The target is a bacterial protein of the nuclear transport factor 2 family: MNHFIQLLEEELLSADVRQSREKMDQFLSADFFEFGSSGKTYDKKSVLENLRQLELKNSQIADFTIVVEEESLVICSYRLLLNSFPHSFRSSVWCNNNDEWQMRFHQASKID

The starting binder is a nanobody, numbered sequentially along its chain: EVQLVESGGGLVQAGGSLRLSCVASGISIDLKNMAWYRQPPGNERDWVATIVFSRIEYADSVKGRFTVSRDNAKNTLYLQMNSLEPEDTATYYCWDFNRNIWGQGTLVTVSS

The predicted pose of the binder on its target:
């Protein structure tokens, strides 16, 4: 049984969402920020202004783990695979604000 | 006030079909983050299906037999249940996990 946060993460990885400013806006909280795998930081405004154009072919989530789960807060971690090859470790903070689950924080660490 | 009301349950012979409806009332809402659960008599609620935006996932026990669909114009989420078995006997609930509201449930009884 896949946790609904895992389904949200998978939808967020899809090209349909990543190429849509409107859908990305719905997934991210107003105060969202992230540490990218390159070590750079991004906030919601910069993500929406620079929508990723890279296609994540054959992306898969492996080892999805709920680290903390409360009524309005979920912290999760997982491994991102691209074309079945390990790419990065990921962690996310999801919050339910105003009847909407949105990603508050994301961190990617490249797997060497 | 937002309410979810399930309907369409009843008695059906094994191998039969039913379509359940979950109607949202009170305000027009987007049925993008929803789930179906079922509670067999004397047991805890079991996950059936989860809907996140355009992505739908099913429990292994119902995959291929059950189908979820939405009609946002009618504020209605559907669960089409085919090839029903006695093990599918349960009270079926819809859940809006953004608003954390549950319907009151509709009873499905599958006779052998």
């Amino acid at each position: 049984m896949n946790h609904f946060i895992q389904l949200l993460e998978e939808e967020l990885l899809s090209a349909d969402v990543r190429q849509s400013r409107e859908k990305m806006d719905q997934f991210l909280s107003a105060d969202f920020f992230e540490f990218g795998s390159s070590g750079k930081t991004y906030d919601k405004k910069s993500v929406l202004e620079n929508l990723r154009q890279l296609e994540l072919k054959n992306s898969q989530i492996a080892d999805f783990t709920i680290v903390v789960e409360e009524e309005s807060l979920v912290i999760c971690s997982y491994r991102l695979l691209l074309n079945s090859f390990p790419h990065s470790f990921r962690s996310s903070v999801w919050c339910n604000n105003n009847d909407e689950w949105q990603m508050r924080f994301h961190q990617a660490s490249k797997i060497d | 006030e937002v309410q979810l009301v399930e309907s369409g349950g009843g008695l059906v012979q094994a191998g039969g079909s039913l379509r359940l409806s979950c109607v949202a009332s009170g305000i027009s809402i987007d049925l993008k983050n929803m789930a179906w659960y079922r509670q067999p008599p004397g047991n805890e609620r079991d996950w059936v299906a989860t809907i996140v935006f355009s992505r739908i996932e099913y429990a292994d026990s119902v995959k291929g037999r059950f189908t979820v669909s939405r009609d946002n114009a009618k504020n209605t989420l559907y669960l089409q249940m085919n090839s029903l078995e006695p093990e599918d006997t349960a009270t079926y609930y819809c859940w809006d996990f953004n608003r954390n509201i549950w319907g009151q449930g509709t009873l499905v009884t599958v006779s052998s």

The binder's CDR2 lies against a helical surface formed by target L7, L8, E11, Q26 and F27. Its CDR3 covers target F4 and meets the stretch from N96 to W101. Every structure and binding effect here is computed, and none is measured. Each variant is compared with the template, the best design so far.

Does changing K to N at position 32 enhance binding to the target?

Result: Yes, predicted binding improves. This CDR1 lysine had a hydrogen bond to target Q26 and a salt bridge with target E100, while asparagine has no lasting partner. Binder W47 gains contact with target N2, but the contacts leave the improvement largely unexplained. The edit joins the template.

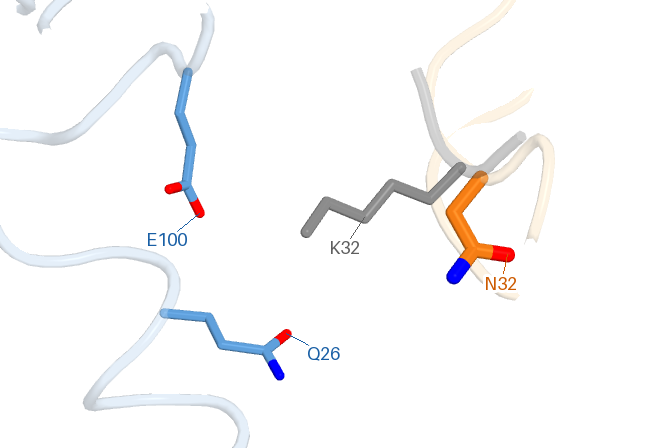
K to N at position 32 beside target Q26 and E100, with the old side chain gray, the new one orange and target residues blue. Each close-up shows one of several predicted models, with close polar atoms joined by dashes; the text counts only contacts that most of the models share.

Would you expect F to R at position 53 to help the binder engage the target?

Result: Yes, it should help. The CDR2 phenylalanine rested on target E11 and F27. Arginine still reaches F27 and adds salt bridges with target E11 and D16, which may outweigh its closeness to the positive target K23. The edit is kept.

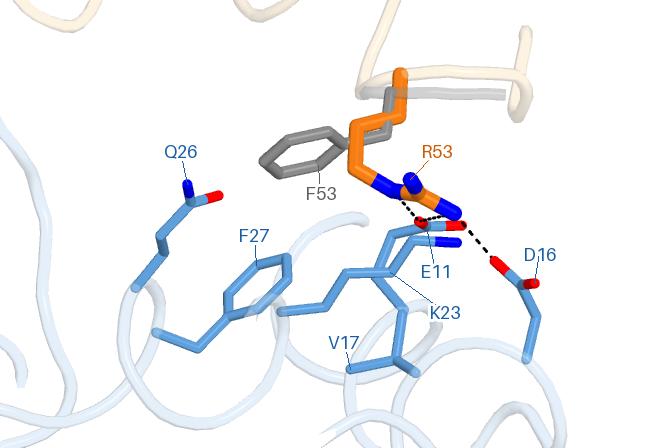
F to R at position 53, with target E11, D16, K23 and F27.

True or false: V to N at position 52 weakens binding.

Result: True, it is predicted to be much weaker. Valine nestles against target L7, L8 and E11, whereas the variant cannot be placed reliably. A polar amide probably suits those leucines poorly.

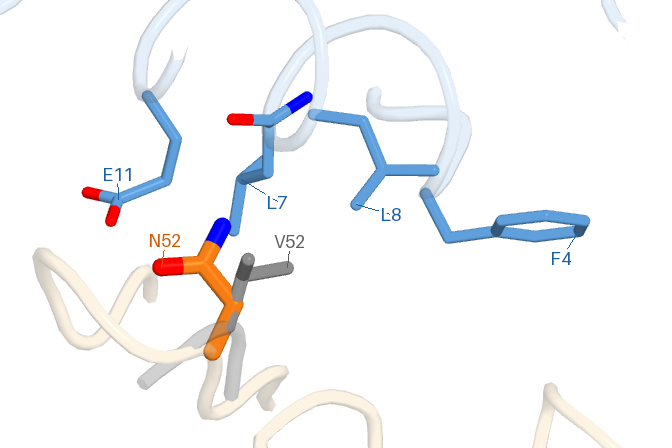
V to N at position 52, overlaid on the template's pose near target L7, L8 and E11.

What does T to A at position 50 do to the interaction?

Result: It loosens the modelled interaction sharply. Threonine sits against target F4 and L7, but alanine only grazes L7. Nearby contacts rearrange, with binder R55 losing its packing on target L7 and E10.

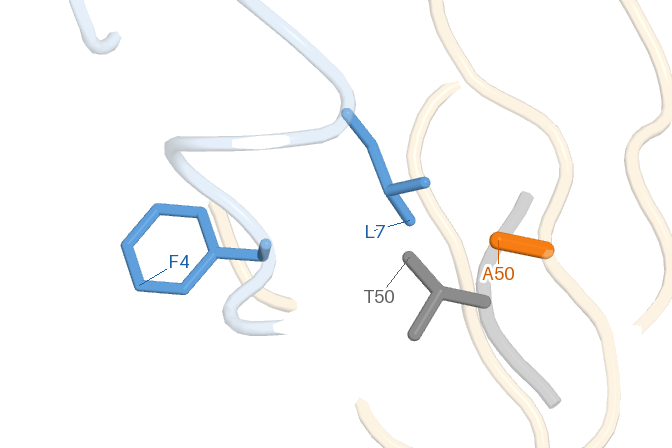
T to A at position 50, with target F4 and L7.

Would N to Q at position 33 hurt the binder's grip?

Result: Yes, predicted binding drops steeply. The CDR1 asparagine just brushes target L8, and with glutamine no dependable binding arrangement emerges. So light a contact explains little, though the longer side chain may lack room.

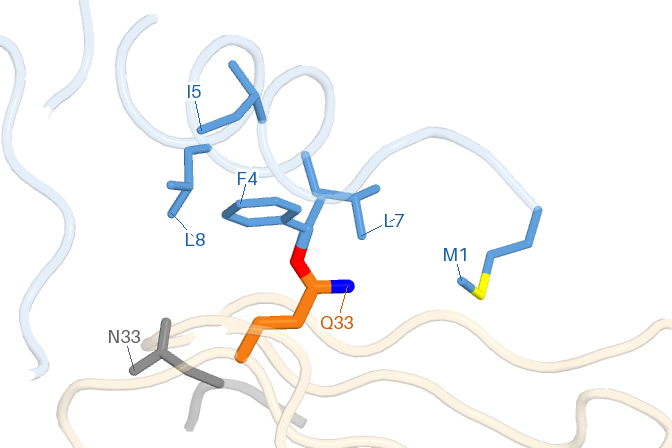
N to Q at position 33, with target F4, L7 and L8.

What is the effect of R to H at position 99?

Result: Negative, and strongly so in the prediction. The CDR3 arginine lies against target D99, while the histidine variant's placement is uncertain. A shorter, mostly neutral ring may be a poor substitute beside an acidic residue.

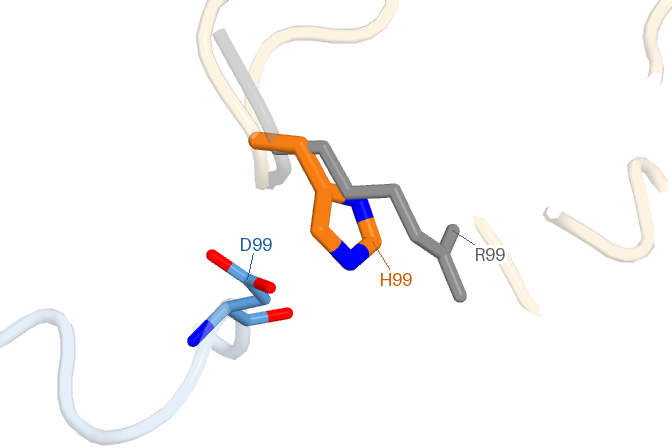
R to H at position 99, overlaid on the template's pose near target D99.

Does T to S at position 50 enhance binding?

Result: No, it greatly reduces predicted binding. Serine, like alanine, loses target F4 and hardly reaches target L7. Since it retains a hydroxyl, threonine's methyl-bearing branch is probably what this nonpolar spot needs.

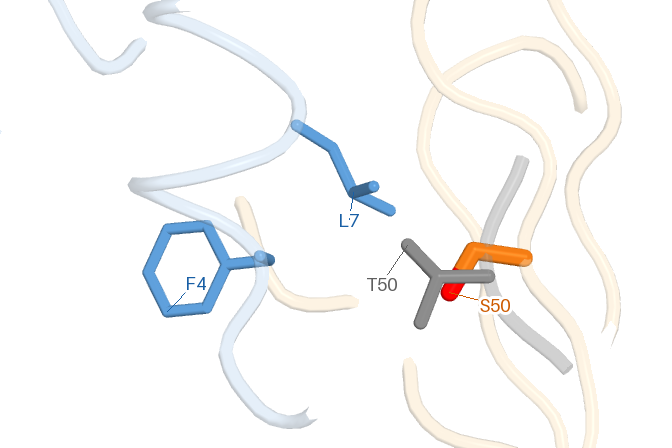
T to S at position 50, with target F4 and L7.

Would you expect R to Q at position 99 to help engagement?

Result: No, it should hinder engagement badly. Arginine's contact with target D99 again gives way to an unreliable model of the complex. Both replacements suggest that length, positive charge or both matter here.

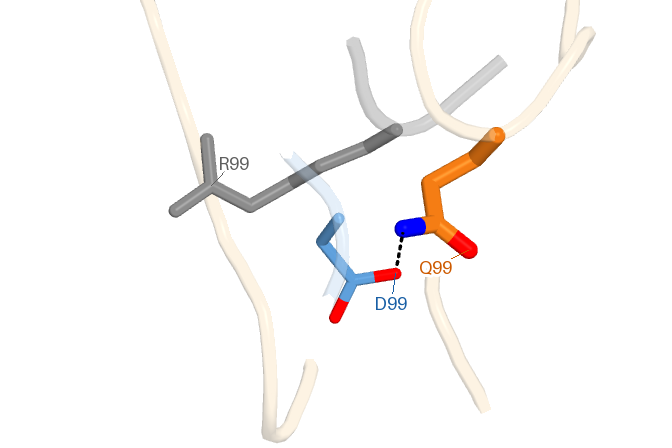
R to Q at position 99, with target D99.

True or false: R to N at position 53 weakens binding.

Result: True, and by a wide predicted margin. Arginine reaches target E11, D16, K23 and F27, but the asparagine variant finds no convincing fit. It is probably too short for a space that phenylalanine and arginine both span.

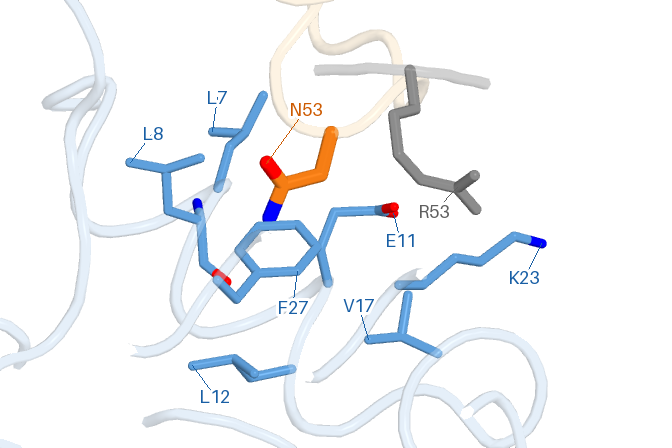
R to N at position 53, overlaid on the template's pose near target E11, K23 and F27.

What does R to K at position 55 do to the interaction?

Result: It loosens the predicted interaction. Both side chains lie along target L7 and E10. Arginine also hydrogen-bonds to the E10 backbone and pairs with target E11, whereas lysine trades these for a salt bridge with E10. Charge alone seems insufficient without arginine's broad, forked tip.

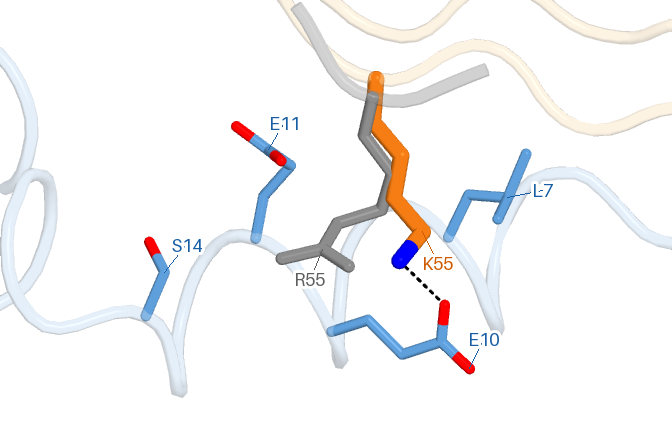
R to K at position 55, with target L7, E10 and E11.

Would V to L at position 52 hurt the binder's grip?

Result: Yes, it is expected to weaken it, though less than asparagine does. Leucine keeps valine's contacts with target L7 and E11 but loses L8, and neighboring contacts shift. The site appears to prefer a side chain that is compact as well as nonpolar.

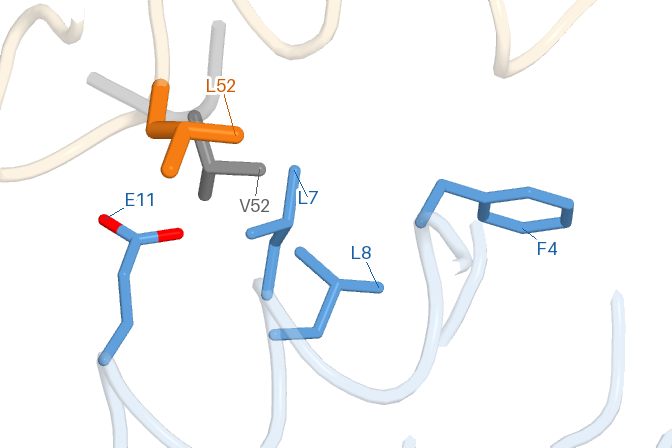
V to L at position 52, with target L7, L8 and E11.

What is the effect of F to V at position 97?

Result: Negative, with a large predicted loss. The CDR3 phenylalanine covers target F4 while its backbone bonds to target W101. With valine the binding mode becomes doubtful, perhaps because a small side chain cannot replace ring-against-ring packing.

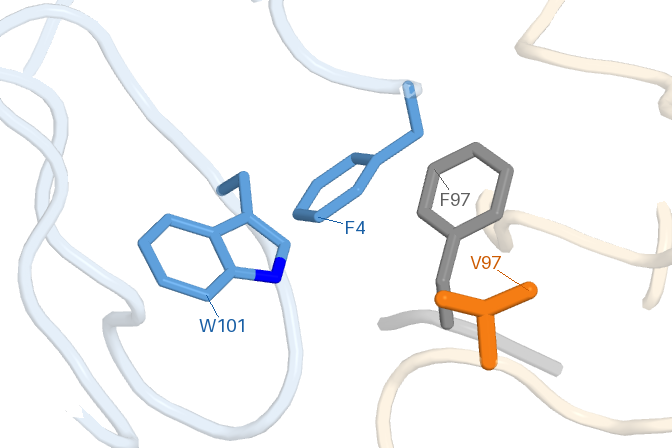
F to V at position 97, with target F4 and W101.

Does E to D at position 57 enhance binding?

Result: No, predicted binding is essentially unaltered. Both acids touch target L7. The shorter aspartate avoids glutamate's close approach to the like-charged target E10, to no evident benefit. The template keeps glutamate.

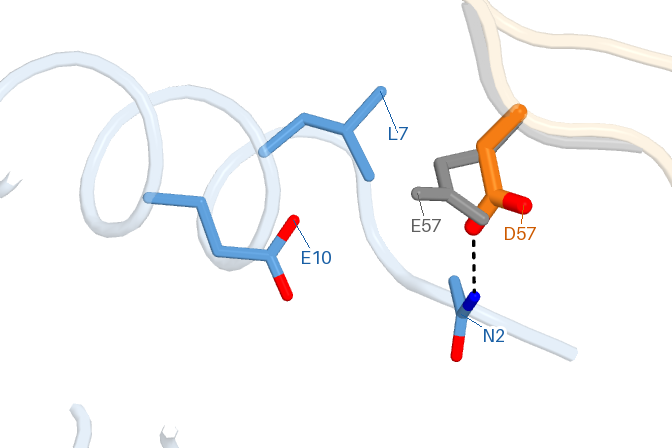
E to D at position 57, with target L7 and E10.

Would you expect N to K at position 100 to help engagement?

Result: Yes, it should help greatly. The CDR3 asparagine scarcely meets target E71. Lysine lies against it and hydrogen-bonds to its backbone and to target S72, so extra reach plausibly anchors the binder to this loop. Elsewhere, binder V52 gains contact with target F4 as binder T50 loses it, and binder R53 gives up its salt bridge with target E11. The edit is carried forward.

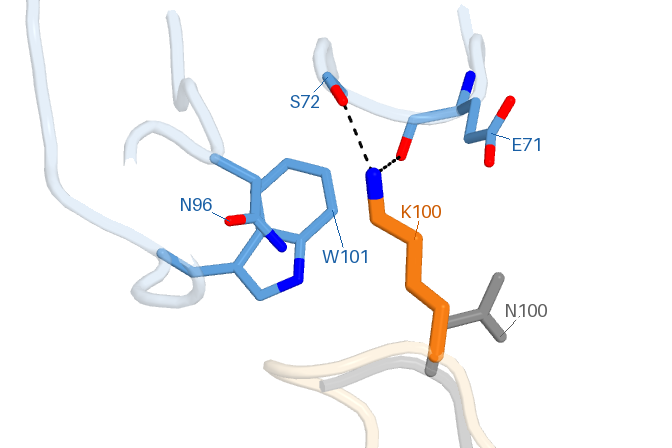
N to K at position 100, with target E71 and S72.

True or false: F to Y at position 97 weakens binding.

Result: False; predicted binding barely shifts. Tyrosine preserves both the packing on target F4 and the backbone bond to target W101, supporting the idea that the ring is what counts. Phenylalanine stays.

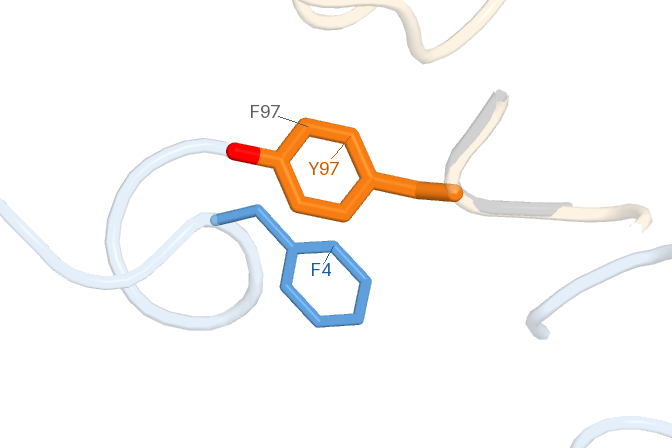
F to Y at position 97, with target F4.

What does N to Y at position 98 do to the interaction?

Result: It severely loosens the computed interaction. Asparagine fits against target D99 and E100, with a backbone hydrogen bond to target N96. The tyrosine variant has no trustworthy placement, possibly because its bulk crowds this close approach.

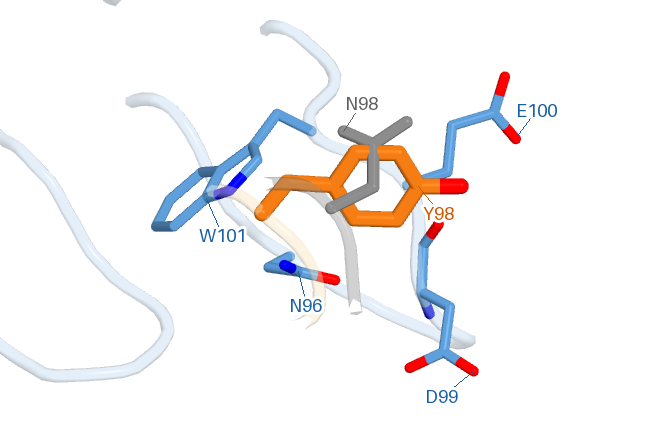
N to Y at position 98, overlaid on the template's pose near target N96, D99 and E100.

Would R to Y at position 53 hurt the binder's grip?

Result: No, it is predicted to improve it. In the current template, arginine touches target E11 and F27 and hydrogen-bonds to target Q26. Tyrosine keeps all of this and adds packing on target L8 and Q26. A large ring with a polar tip seems to suit this mixed surface better than a charge does. The edit is kept.

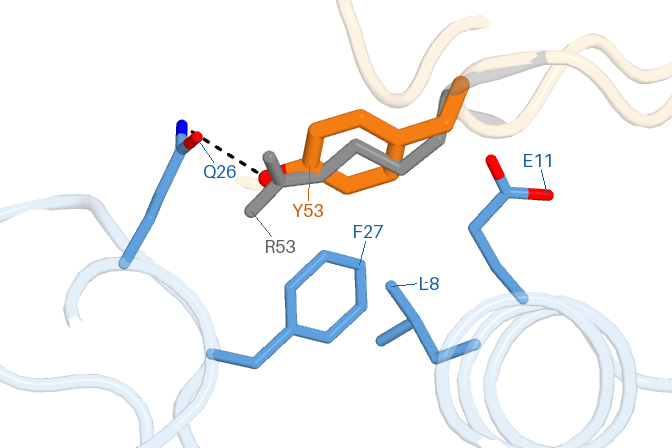
R to Y at position 53, with target L8, E11, Q26 and F27.

The best design combines K to N at position 32, F to Y at position 53 and N to K at position 100. It has a confidently modelled interface and is predicted to bind far better than the start: EVQLVESGGGLVQAGGSLRLSCVASGISIDLNNMAWYRQPPGNERDWVATIVYSRIEYADSVKGRFTVSRDNAKNTLYLQMNSLEPEDTATYYCWDFNRKIWGQGTLVTVSS

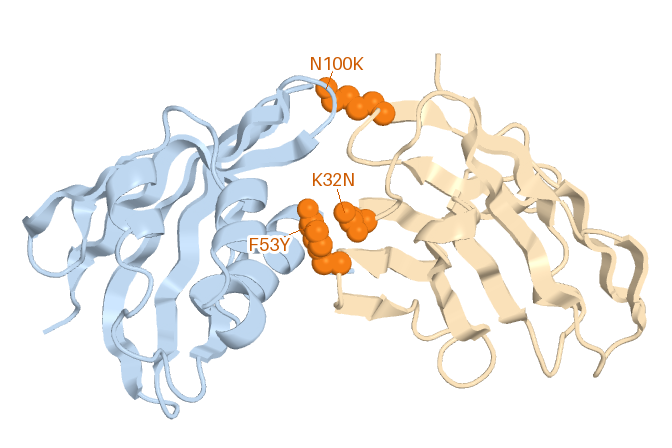
The final complex, with the target pale blue, the binder pale orange and side chains that differ from the start as orange spheres.

For this target, the predictions favor close-fitting cover of its F4, L7 and L8: compact, branched T50 and V52 on the binder, plus an aromatic ring at binder position 97. Binder position 53 calls for a large side chain, with tyrosine the best tried for reaching target Q26 and F27. Around this core, they favor long, basic binder residues: R55 beside target E10 and E11, R99 against target D99, and K100 at the target's E71 and S72 loop.

The predictions argue against shrinking binder positions 50, 53, 97 or 99, enlarging 33 or 98, or making 52 polar or larger. Either acid serves at binder position 57. Nor is every salt bridge worth preserving, since binder position 32 fares better as an asparagine without one.